# Mutating an antibody Fv against an Apple domain-containing protein

The target is an Apple domain-containing protein from Dreissena polymorpha: MVSMFIRSGVLALLCMAHAATQEQFVFKHVIALSGFRCDASAKSVGVVRSKLMCAGACKRDVGCKAFFHDVTSGECFTYGTVPTSIAGCSVRHGAFFKKPG

The starting Fv, numbered sequentially along each chain, is: VH: QVQLVQSGGGVVQPRRSLRLSCAASGFTFREYHMHWVRQAPGKGLEWVAVILGYENYTYYADSVKGRFTVSRDNSKNTLYLQMNSLRAEDTSVYYCARLIKGTDSSGRPYRAIDTWGQGTLVTVSS VL: QPVLTQPPSASGSPGQRVTISCSGSSSNIGVEEVNWYQQLPGTAPKLLIYSNNQRPSGVPDRFSGSKSGTSASLAISGLQSEDEAVYYCAAVDNSRDTPWVFGGGTKLTVL

Computed backbone of the complex, before any changes:
């Protein structure tokens, strides 16, 4: 249910009418990588307003498999391959998401 | 200085519910991932659930998924575990725990549970 | 059965060195850092070693950790009676939907 845009991550007008519609979860949370921005294969997209904007950048890039959005700096990073461990990653604040499959 | 003080627990019948609490102090609670880990009598440690810092995403062990809910109240520095549809195999000491992250002296990133609460016994028995 | 395998017990005399092994796989210890926890009787676990071989403040340097391949080892030199406890290894397993897997624990007896 839900959904407002603000910080709930829902945009598209955000009366309660769209709880299930706006939030198509194209991306799966990667708990093992959360809190880390991995350095290998990272492509900086720059600062974006929200996790949804970072997800959008990954969706528009056909080679993108994953993204990380830093919740303190706003930086968005996209990945052509999903890292398999935190080896070679830097500590950051944010969550790591991947495309399903 | 960093402290996790637990409350709740007790003896409860199968299929009933119980809520555990874990009061945190000595650190900026909202920034840290918080975990629940349990230990059945005479057994080892089993990871149960996590709630992330900042964005509050939650994740659960398969054995409790759909029955347990982890939550936090950052204004009260308190972590909760709501346990529904309890089963005999849920009998355990439940620990709340703080996750830290960092980079060690050789540049390697790490995660560790550095602080544990004192534990709360939950017994599910007819 | 625990994902990480430890011997169920170990023993040594005061002053001796004991080693506790932890065997995992390429989906956990092979690619992720290993932590060790000490659990004294009737108490909560305590972080003993993190990031394979790092000691938190307050942990004596007679405790050391190492990792090679898919296995890890905790060594305790200068064994003391207060070291009698259960020791757990732990790692993240990226083949599972759980962030932490633990060994079954090794009960150390000081003779």
């Amino acid at each position: 249910m839900v959904s407002m845009f603000i910080r709930s991550g829902v945009l598209a007008l955000l009366c309660m009418a769209h709880a299930a519609t706006q939030e198509q979860f194209v991306f799966k949370h990667v708990i093992a990588l959360s809190g880390f921005r991995c350095d290998a294969s990272a492509k900086s997209v720059g600062v974006v307003r929200s996790k949804l904007m970072c997800a959008g950048a990954c969706k528009r890039d056909v080679g993108c498999k994953a993204f990380f959005h830093d919740v303190t700096s706003g930086e968005c990073f996209t990945y052509g391959t999903v890292p398999t461990s935190i080896a070679g990653c830097s500590v950051r604040h944010g969550a790591f998401f991947k495309k399903p499959g | 200085q960093v402290q996790l003080v637990q409350s709740g627990g007790g003896v409860v019948q199968p299929r009933r519910s119980l809520r555990l609490s874990c009061a945190a102090s000595g650190f900026t609670f909202r920034e840290y991932h918080m975990h629940w880990v349990r230990q059945a009598p005479g057994k080892g440690l089993e990871w149960v659930a996590v709630i992330l810092g900042y964005e509050n995403y939650t994740y659960y062990a398969d054995s409790v998924k759909g029955r347990f809910t982890v939550s936090r109240d950052n204004s009260k520095n308190t972590l909760y575990l709501q346990m529904n549809s309890l089963r005999a195999e849920d009998t355990s000491v439940y620990y709340c725990a703080r996750l830290i992250k960092g980079t060690d002296s050789s540049g390697r990133p790490y995660r560790a549970i550095d602080t544990w609460g004192q534990g709360t016994l939950v017994t599910v028995s007819s | 059965q625990p994902v990480l395998t430890q011997p169920p017990s170990a023993s040594g005399s005061p002053g001796q060195r004991v080693t506790i092994s932890c065997s995992g796989s390429s989906s956990n210890i092979g690619v992720e850092e290993v932590n060790w926890y000490q659990q004294l009787p009737g108490t909560a676990p305590k972080l003993l070693i993190y990031s394979n071989n790092q000691r938190p403040s307050g942990v004596p340097d007679r405790f050391s950790g190492s990792k090679s391949g898919t296995s890890a080892s905790l060594a305790i030199s200068g064994l003391q009676s207060e070291d009698e406890a259960v020791y757990y290894c732990a790692a993240v397993d990226n083949s599972r939907d759980t962030p932490w897997v633990f060994g079954g624990g090794t009960k150390l007896t000081v003779l």

All structures and binding effects described here are inferred by computation, not observed in experiments.

## 1. VL E32N

With VL E32N, in CDR-L1, predicted affinity rises. The glutamate lies against target S85, whereas the shorter, neutral asparagine only grazes it. Elsewhere, VH H33 and Y59 gain hydrogen bonds to target S34 and H29 respectively, while VH V50 and L52 lose contact with target I31. The benefit may come from this rearrangement, since the local contact does not explain it. The mutant becomes the working design.

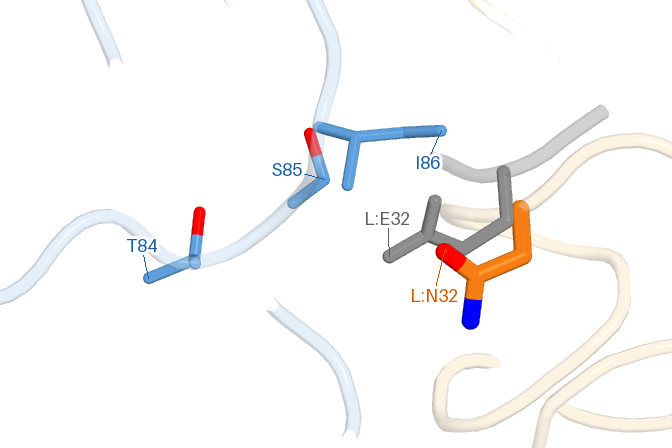
VL E32N near target T84, S85 and I86, with the old side chain gray, the new one orange and target residues blue. Only one of the repeated predictions is pictured each time, with dashes for its possible hydrogen bonds; a bond that most other predictions lack is treated as absent in the text.

## 2. VH I100V

The CDR-H3 mutation VH I100V leaves predicted affinity essentially unchanged. Neither side chain engages the target consistently, so the lost methyl group probably matters little. The working design keeps isoleucine.

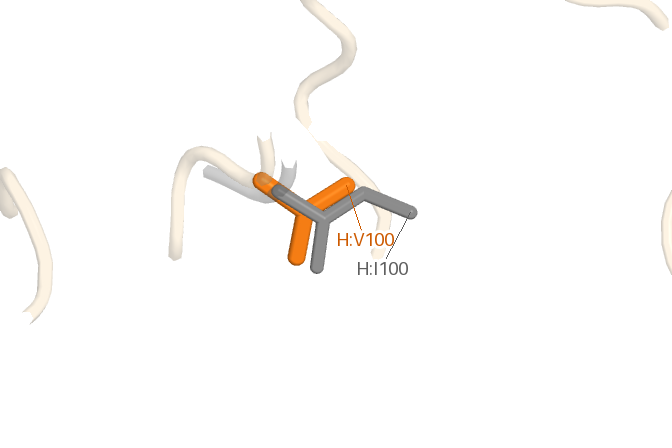
VH I100V, with no target residue close enough to be drawn.

## 3. VH K101L and VL W100V

When VH K101L in CDR-H3 is combined with VL W100V in CDR-L3, the modelled interface improves. Leucine covers the same target residues as lysine, G35, F36 and V91, and plausibly suits this nonpolar patch because it brings no charge. VL position 100 has no lasting target contact in either form. VH E31 now meets target H93, and VH L52 regains target I31. The credit cannot be divided, and both mutations are carried forward.

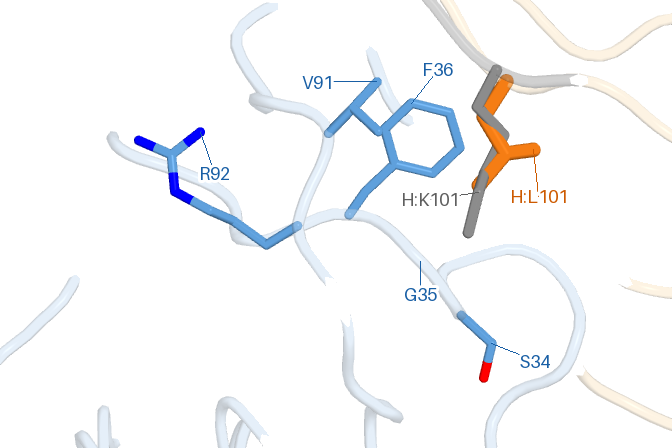
VH K101L beside target G35, F36 and V91.

## 4. VH L52E

The variant carrying VH L52E, in CDR-H2, is superior by the score. Glutamate preserves leucine's contacts with target H29 and I31 and adds hydrogen bonds to target H29 and S34, suggesting that this partly polar site welcomes a polar side chain. VH V50 returns to target I31, and VH Y54 trades target T72 for G35 and G94. The mutation joins the working design.

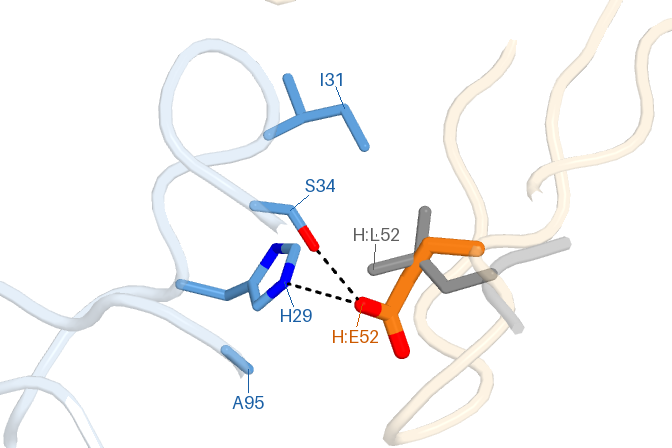
VH L52E among target H29, I31, S34 and A95.

## 5. VH Y57R and VL N32G

Predicted affinity falls sharply with VH Y57R, in CDR-H2, together with VL N32G. The tyrosine rests against target H29 and F97 and hydrogen-bonds to target K51. Arginine loses these interactions and places a positive charge near that lysine, a likely source of repulsion. Glycine also gives up VL N32's faint contact with target S85, so the loss cannot be assigned to either mutation alone. Both are discarded.

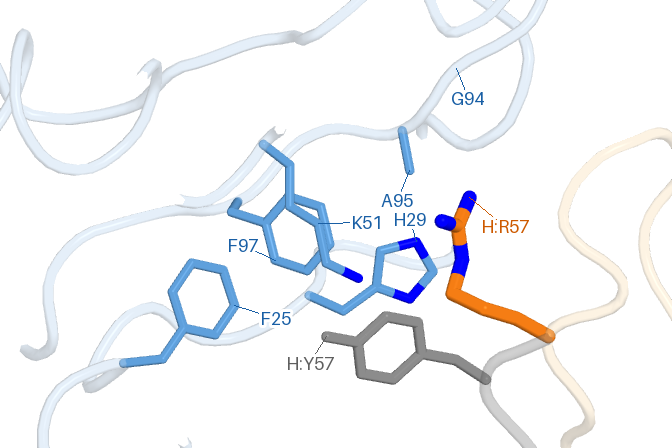
VH Y57R near target H29, K51 and F97.

## 6. VH Y57Q

With VH Y57Q alone, the modelled interface deteriorates. Glutamine still reaches target H29 but loses F97 and the hydrogen bond to K51. A neutral replacement is thus costly too, which suggests that tyrosine's ring and hydroxyl are useful in themselves. Tyrosine stays.

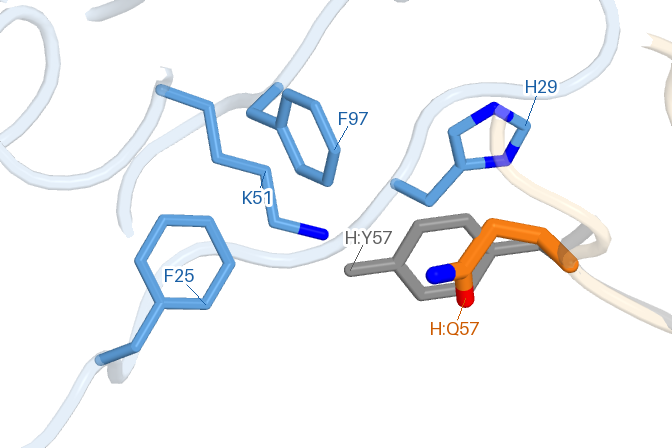
VH Y57Q beside target F25, H29, K51 and F97.

## 7. VH Y57D and VH L101S

Pairing VH Y57D with VH L101S gives a design that is inferior by the score. Aspartate forms a salt bridge with target K51 but abandons H29 and F97, while serine retains target F36 and V91 but loses G35. The charge pair apparently cannot offset the combined loss of two larger side chains, whose separate costs are unknown. Neither mutation is kept.

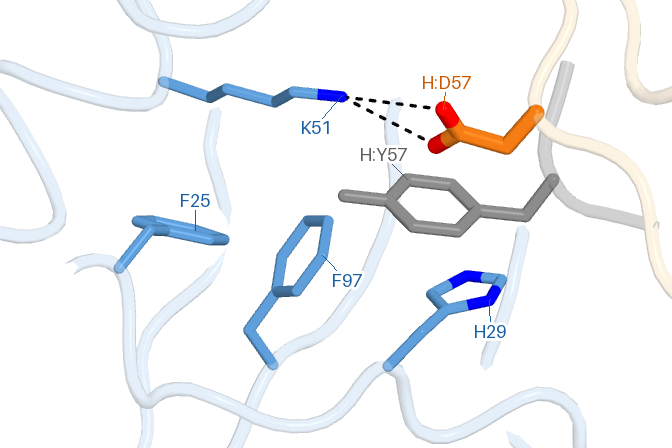
VH Y57D near target H29, K51 and F97.

## 8. VH P109A

VH P109A, in CDR-H3, makes no appreciable difference to the modelled interface. Alanine lies against target F36 and I86 as proline does, so a small nonpolar residue seems sufficient. The working design retains proline.

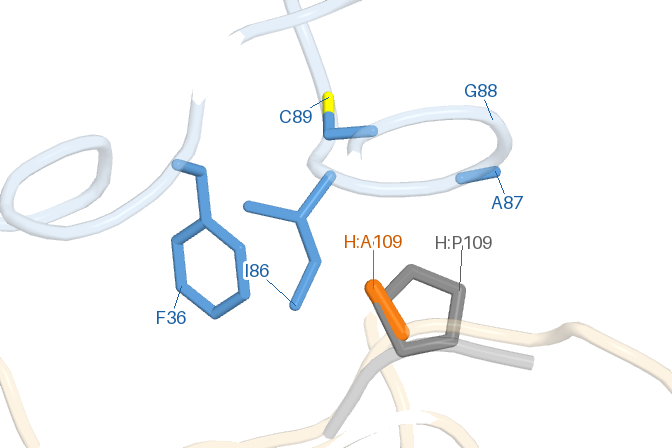
VH P109A next to target F36, I86 and C89.

## 9. VH E31N

Predicted affinity holds steady after VH E31N in CDR-H1. Both residues touch target H93, a contact that appears not to need a negative charge. The mutation is not adopted.

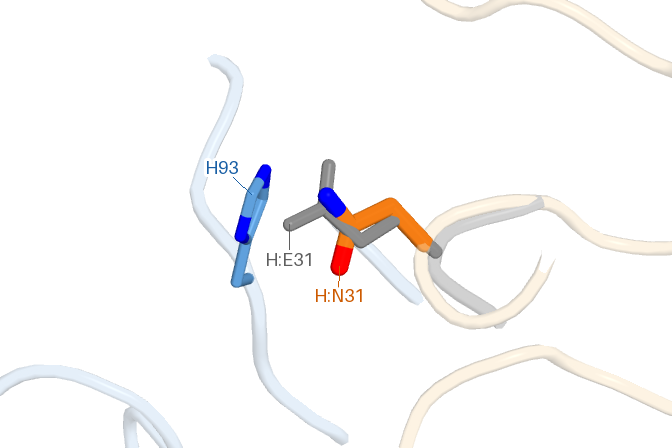
VH E31N beside target H93.

## 10. VH H33Y

Introducing VH H33Y in CDR-H1 makes predicted affinity fall. Histidine hydrogen-bonds to both the backbone and side chain of target S34. Tyrosine still touches that serine but bonds to the backbone of target G94 instead, and VH E52 also loses its bond to S34. The longer ring probably fits this polar cluster less well, and histidine remains.

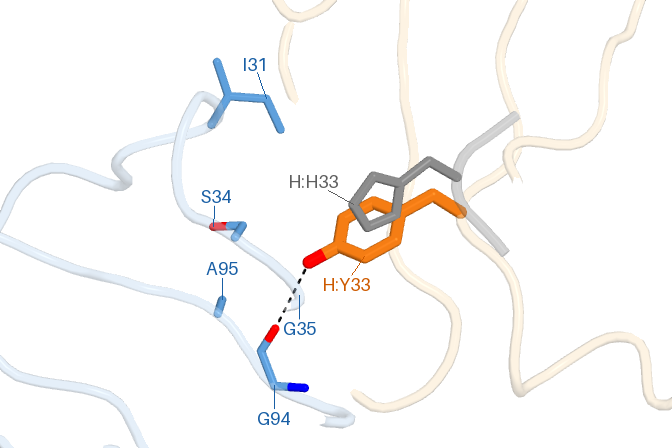
VH H33Y near target S34, G35 and G94.

## 11. VH Y59W

The modelled interface deteriorates with the CDR-H2 mutation VH Y59W. Tryptophan maintains contact with target H29 and I31, including a hydrogen bond to H29, but lacks tyrosine's bond to the H29 backbone. VH Y54 also loses target G35 and G94. Extra aromatic surface seems a poor substitute for the hydroxyl, so tyrosine is retained.

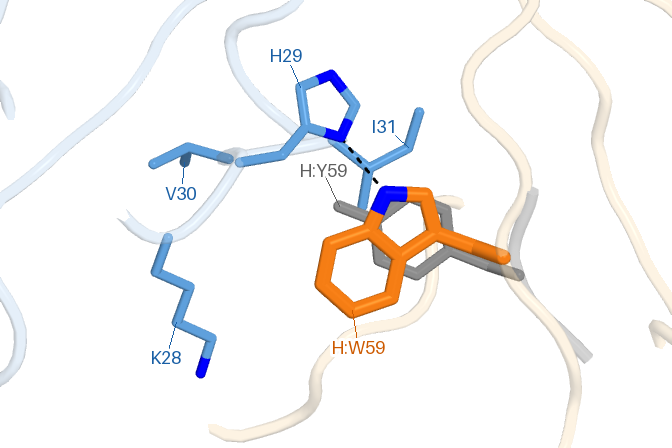
VH Y59W alongside target K28, H29, V30 and I31.

## 12. VH E52S

A design with VH E52S is about level with the working design by the score. Serine only brushes target H29 and I31 and makes neither of glutamate's hydrogen bonds. New bonds from VH Y54 to target H93 and from VH Y59 to the target I31 backbone may compensate. Glutamate stays, although its own bonds appear dispensable.

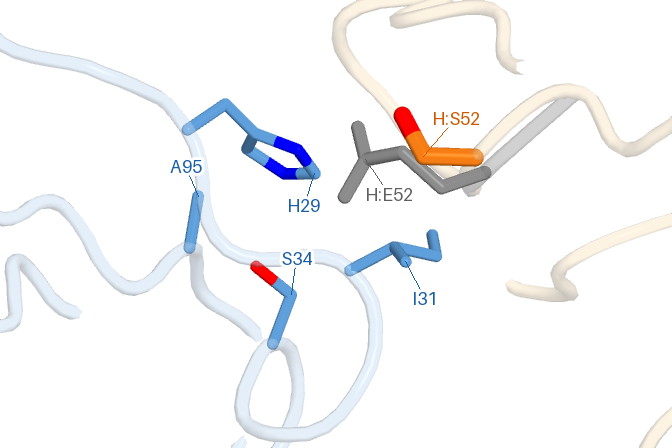
VH E52S among target H29, I31, S34 and A95.

## 13. VH G102D

After VH G102D in CDR-H3, predicted affinity is much the same. Glycine and aspartate both make only marginal contact with target V91, and the added charge finds no partner on the target. The mutation is set aside.

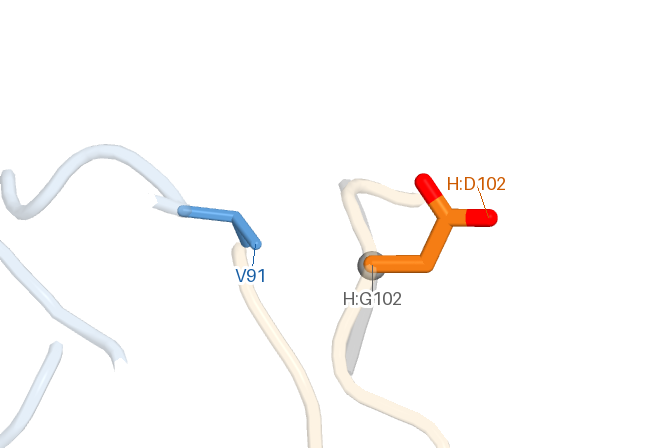
VH G102D near target V91.

## 14. VH E31D and VL V92I

Together, VH E31D and the CDR-L3 mutation VL V92I leave the modelled interface about as good as before. The shorter acid still reaches target H93, and isoleucine, like valine, just skims target A32. VH H33 loses a hydrogen bond to target S34 without an evident net cost. Neither mutation is carried forward.

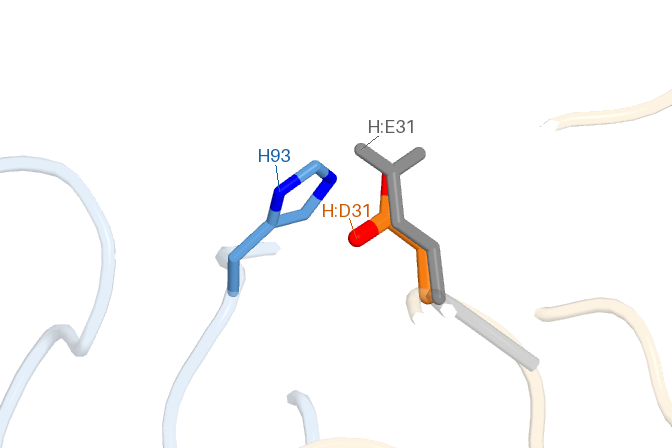
VH E31D beside target H93.

## 15. VH E52Y

VH E52Y proves inferior by the score. Tyrosine contacts target H29 and S34 without hydrogen-bonding to them and loses I31, while VH H33 loses a bond to target S34. Because serine is tolerated without glutamate's bonds, the ring's bulk is the more likely problem. The working design keeps glutamate.

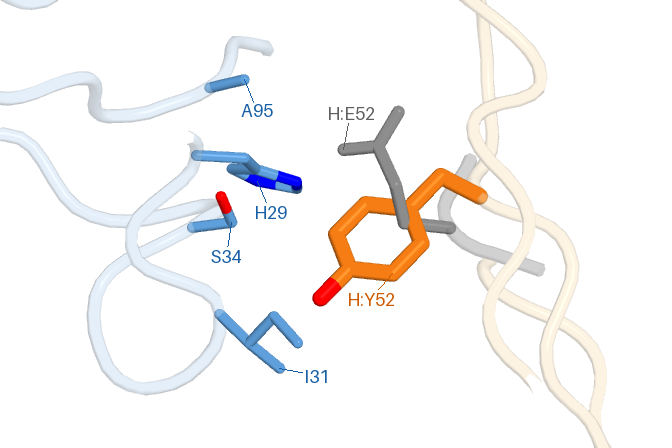
VH E52Y near target H29, I31 and S34.

## 16. VH R111A

With VH R111A in CDR-H3, predicted affinity falls. Arginine lies along target F36 and I86 and hydrogen-bonds to the backbone of target A32, whereas alanine has no sustained contact with the target. VH H33 and E52 also lose bonds to target S34, so the long side chain may help hold the neighboring interface in place. Arginine is retained.

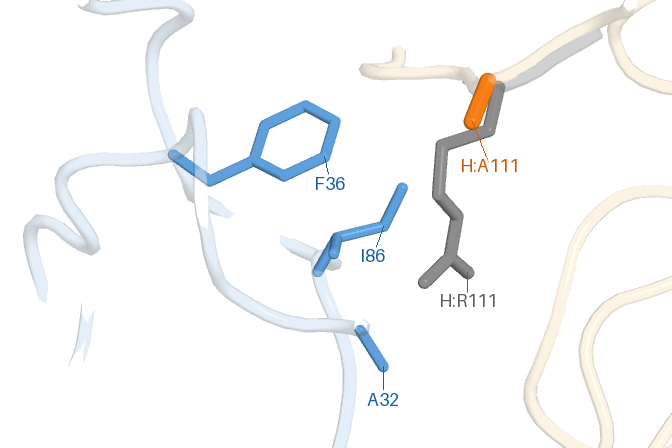
VH R111A next to target A32, F36 and I86.

## 17. VH E31Q

The mutation VH E31Q has no clear effect on predicted affinity. Glutamine preserves the contact with target H93, as asparagine and aspartate do, suggesting that this site tolerates differences in both length and charge. The working design is unchanged.

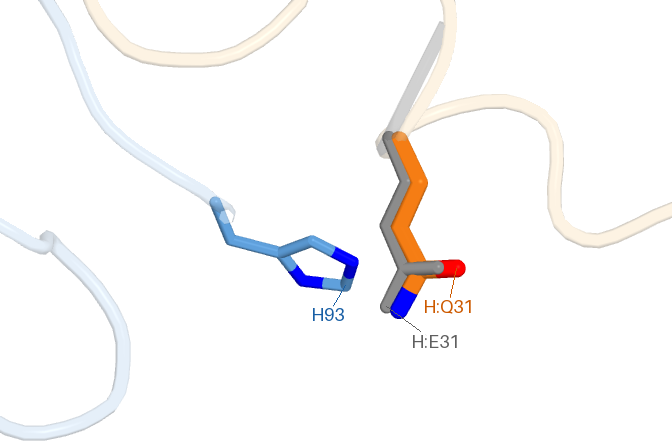
VH E31Q beside target H93.

## The resulting design and what the target favors

The best design is the one reached in step 4, carrying VL E32N, VL W100V, VH L52E and VH K101L. It is far superior to the starting Fv by the score, and its interface is predicted with confidence.

Its sequence is: VH: QVQLVQSGGGVVQPRRSLRLSCAASGFTFREYHMHWVRQAPGKGLEWVAVIEGYENYTYYADSVKGRFTVSRDNSKNTLYLQMNSLRAEDTSVYYCARLILGTDSSGRPYRAIDTWGQGTLVTVSS VL: QPVLTQPPSASGSPGQRVTISCSGSSSNIGVNEVNWYQQLPGTAPKLLIYSNNQRPSGVPDRFSGSKSGTSASLAISGLQSEDEAVYYCAAVDNSRDTPVVFGGGTKLTVL

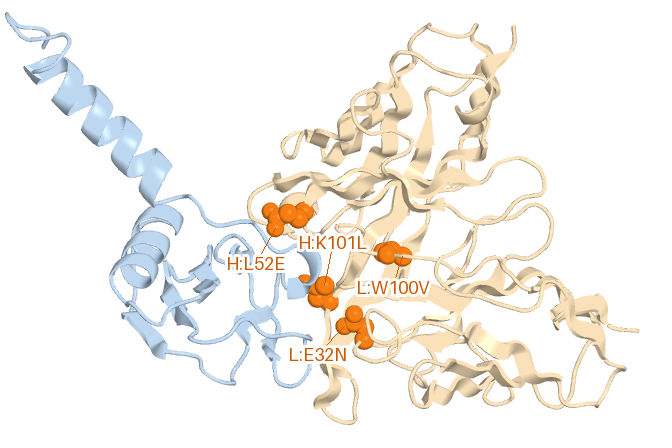
The whole final complex, with the target pale blue, the binder pale orange and side chains that differ from the start as orange spheres.

The predictions favor an interface carried mainly by VH. Around target H29, I31 and S34, they prefer well-placed polar groups: histidine at VH 33, tyrosine at VH 59, and glutamate or serine at VH 52. At VH 57, tyrosine combines contact with target H29 and F97 with a hydrogen bond to K51, and no replacement tried matches it.

On the nonpolar surface around target F36, I86 and V91, the models favor arginine at VH 111, which also bonds to the target backbone, and accept proline or alanine at VH 109. Leucine appears to suit VH 101, although it is tested only alongside another mutation. VL 32 does better as asparagine than as glutamate, while VH 31, 100 and 102 tolerate the substitutions tried.

The predictions argue against larger aromatic rings at VH 33, 52 and 59, and against removing the ring at VH 57 or truncating VH 111. More tentatively, they disfavor a positive charge beside target K51.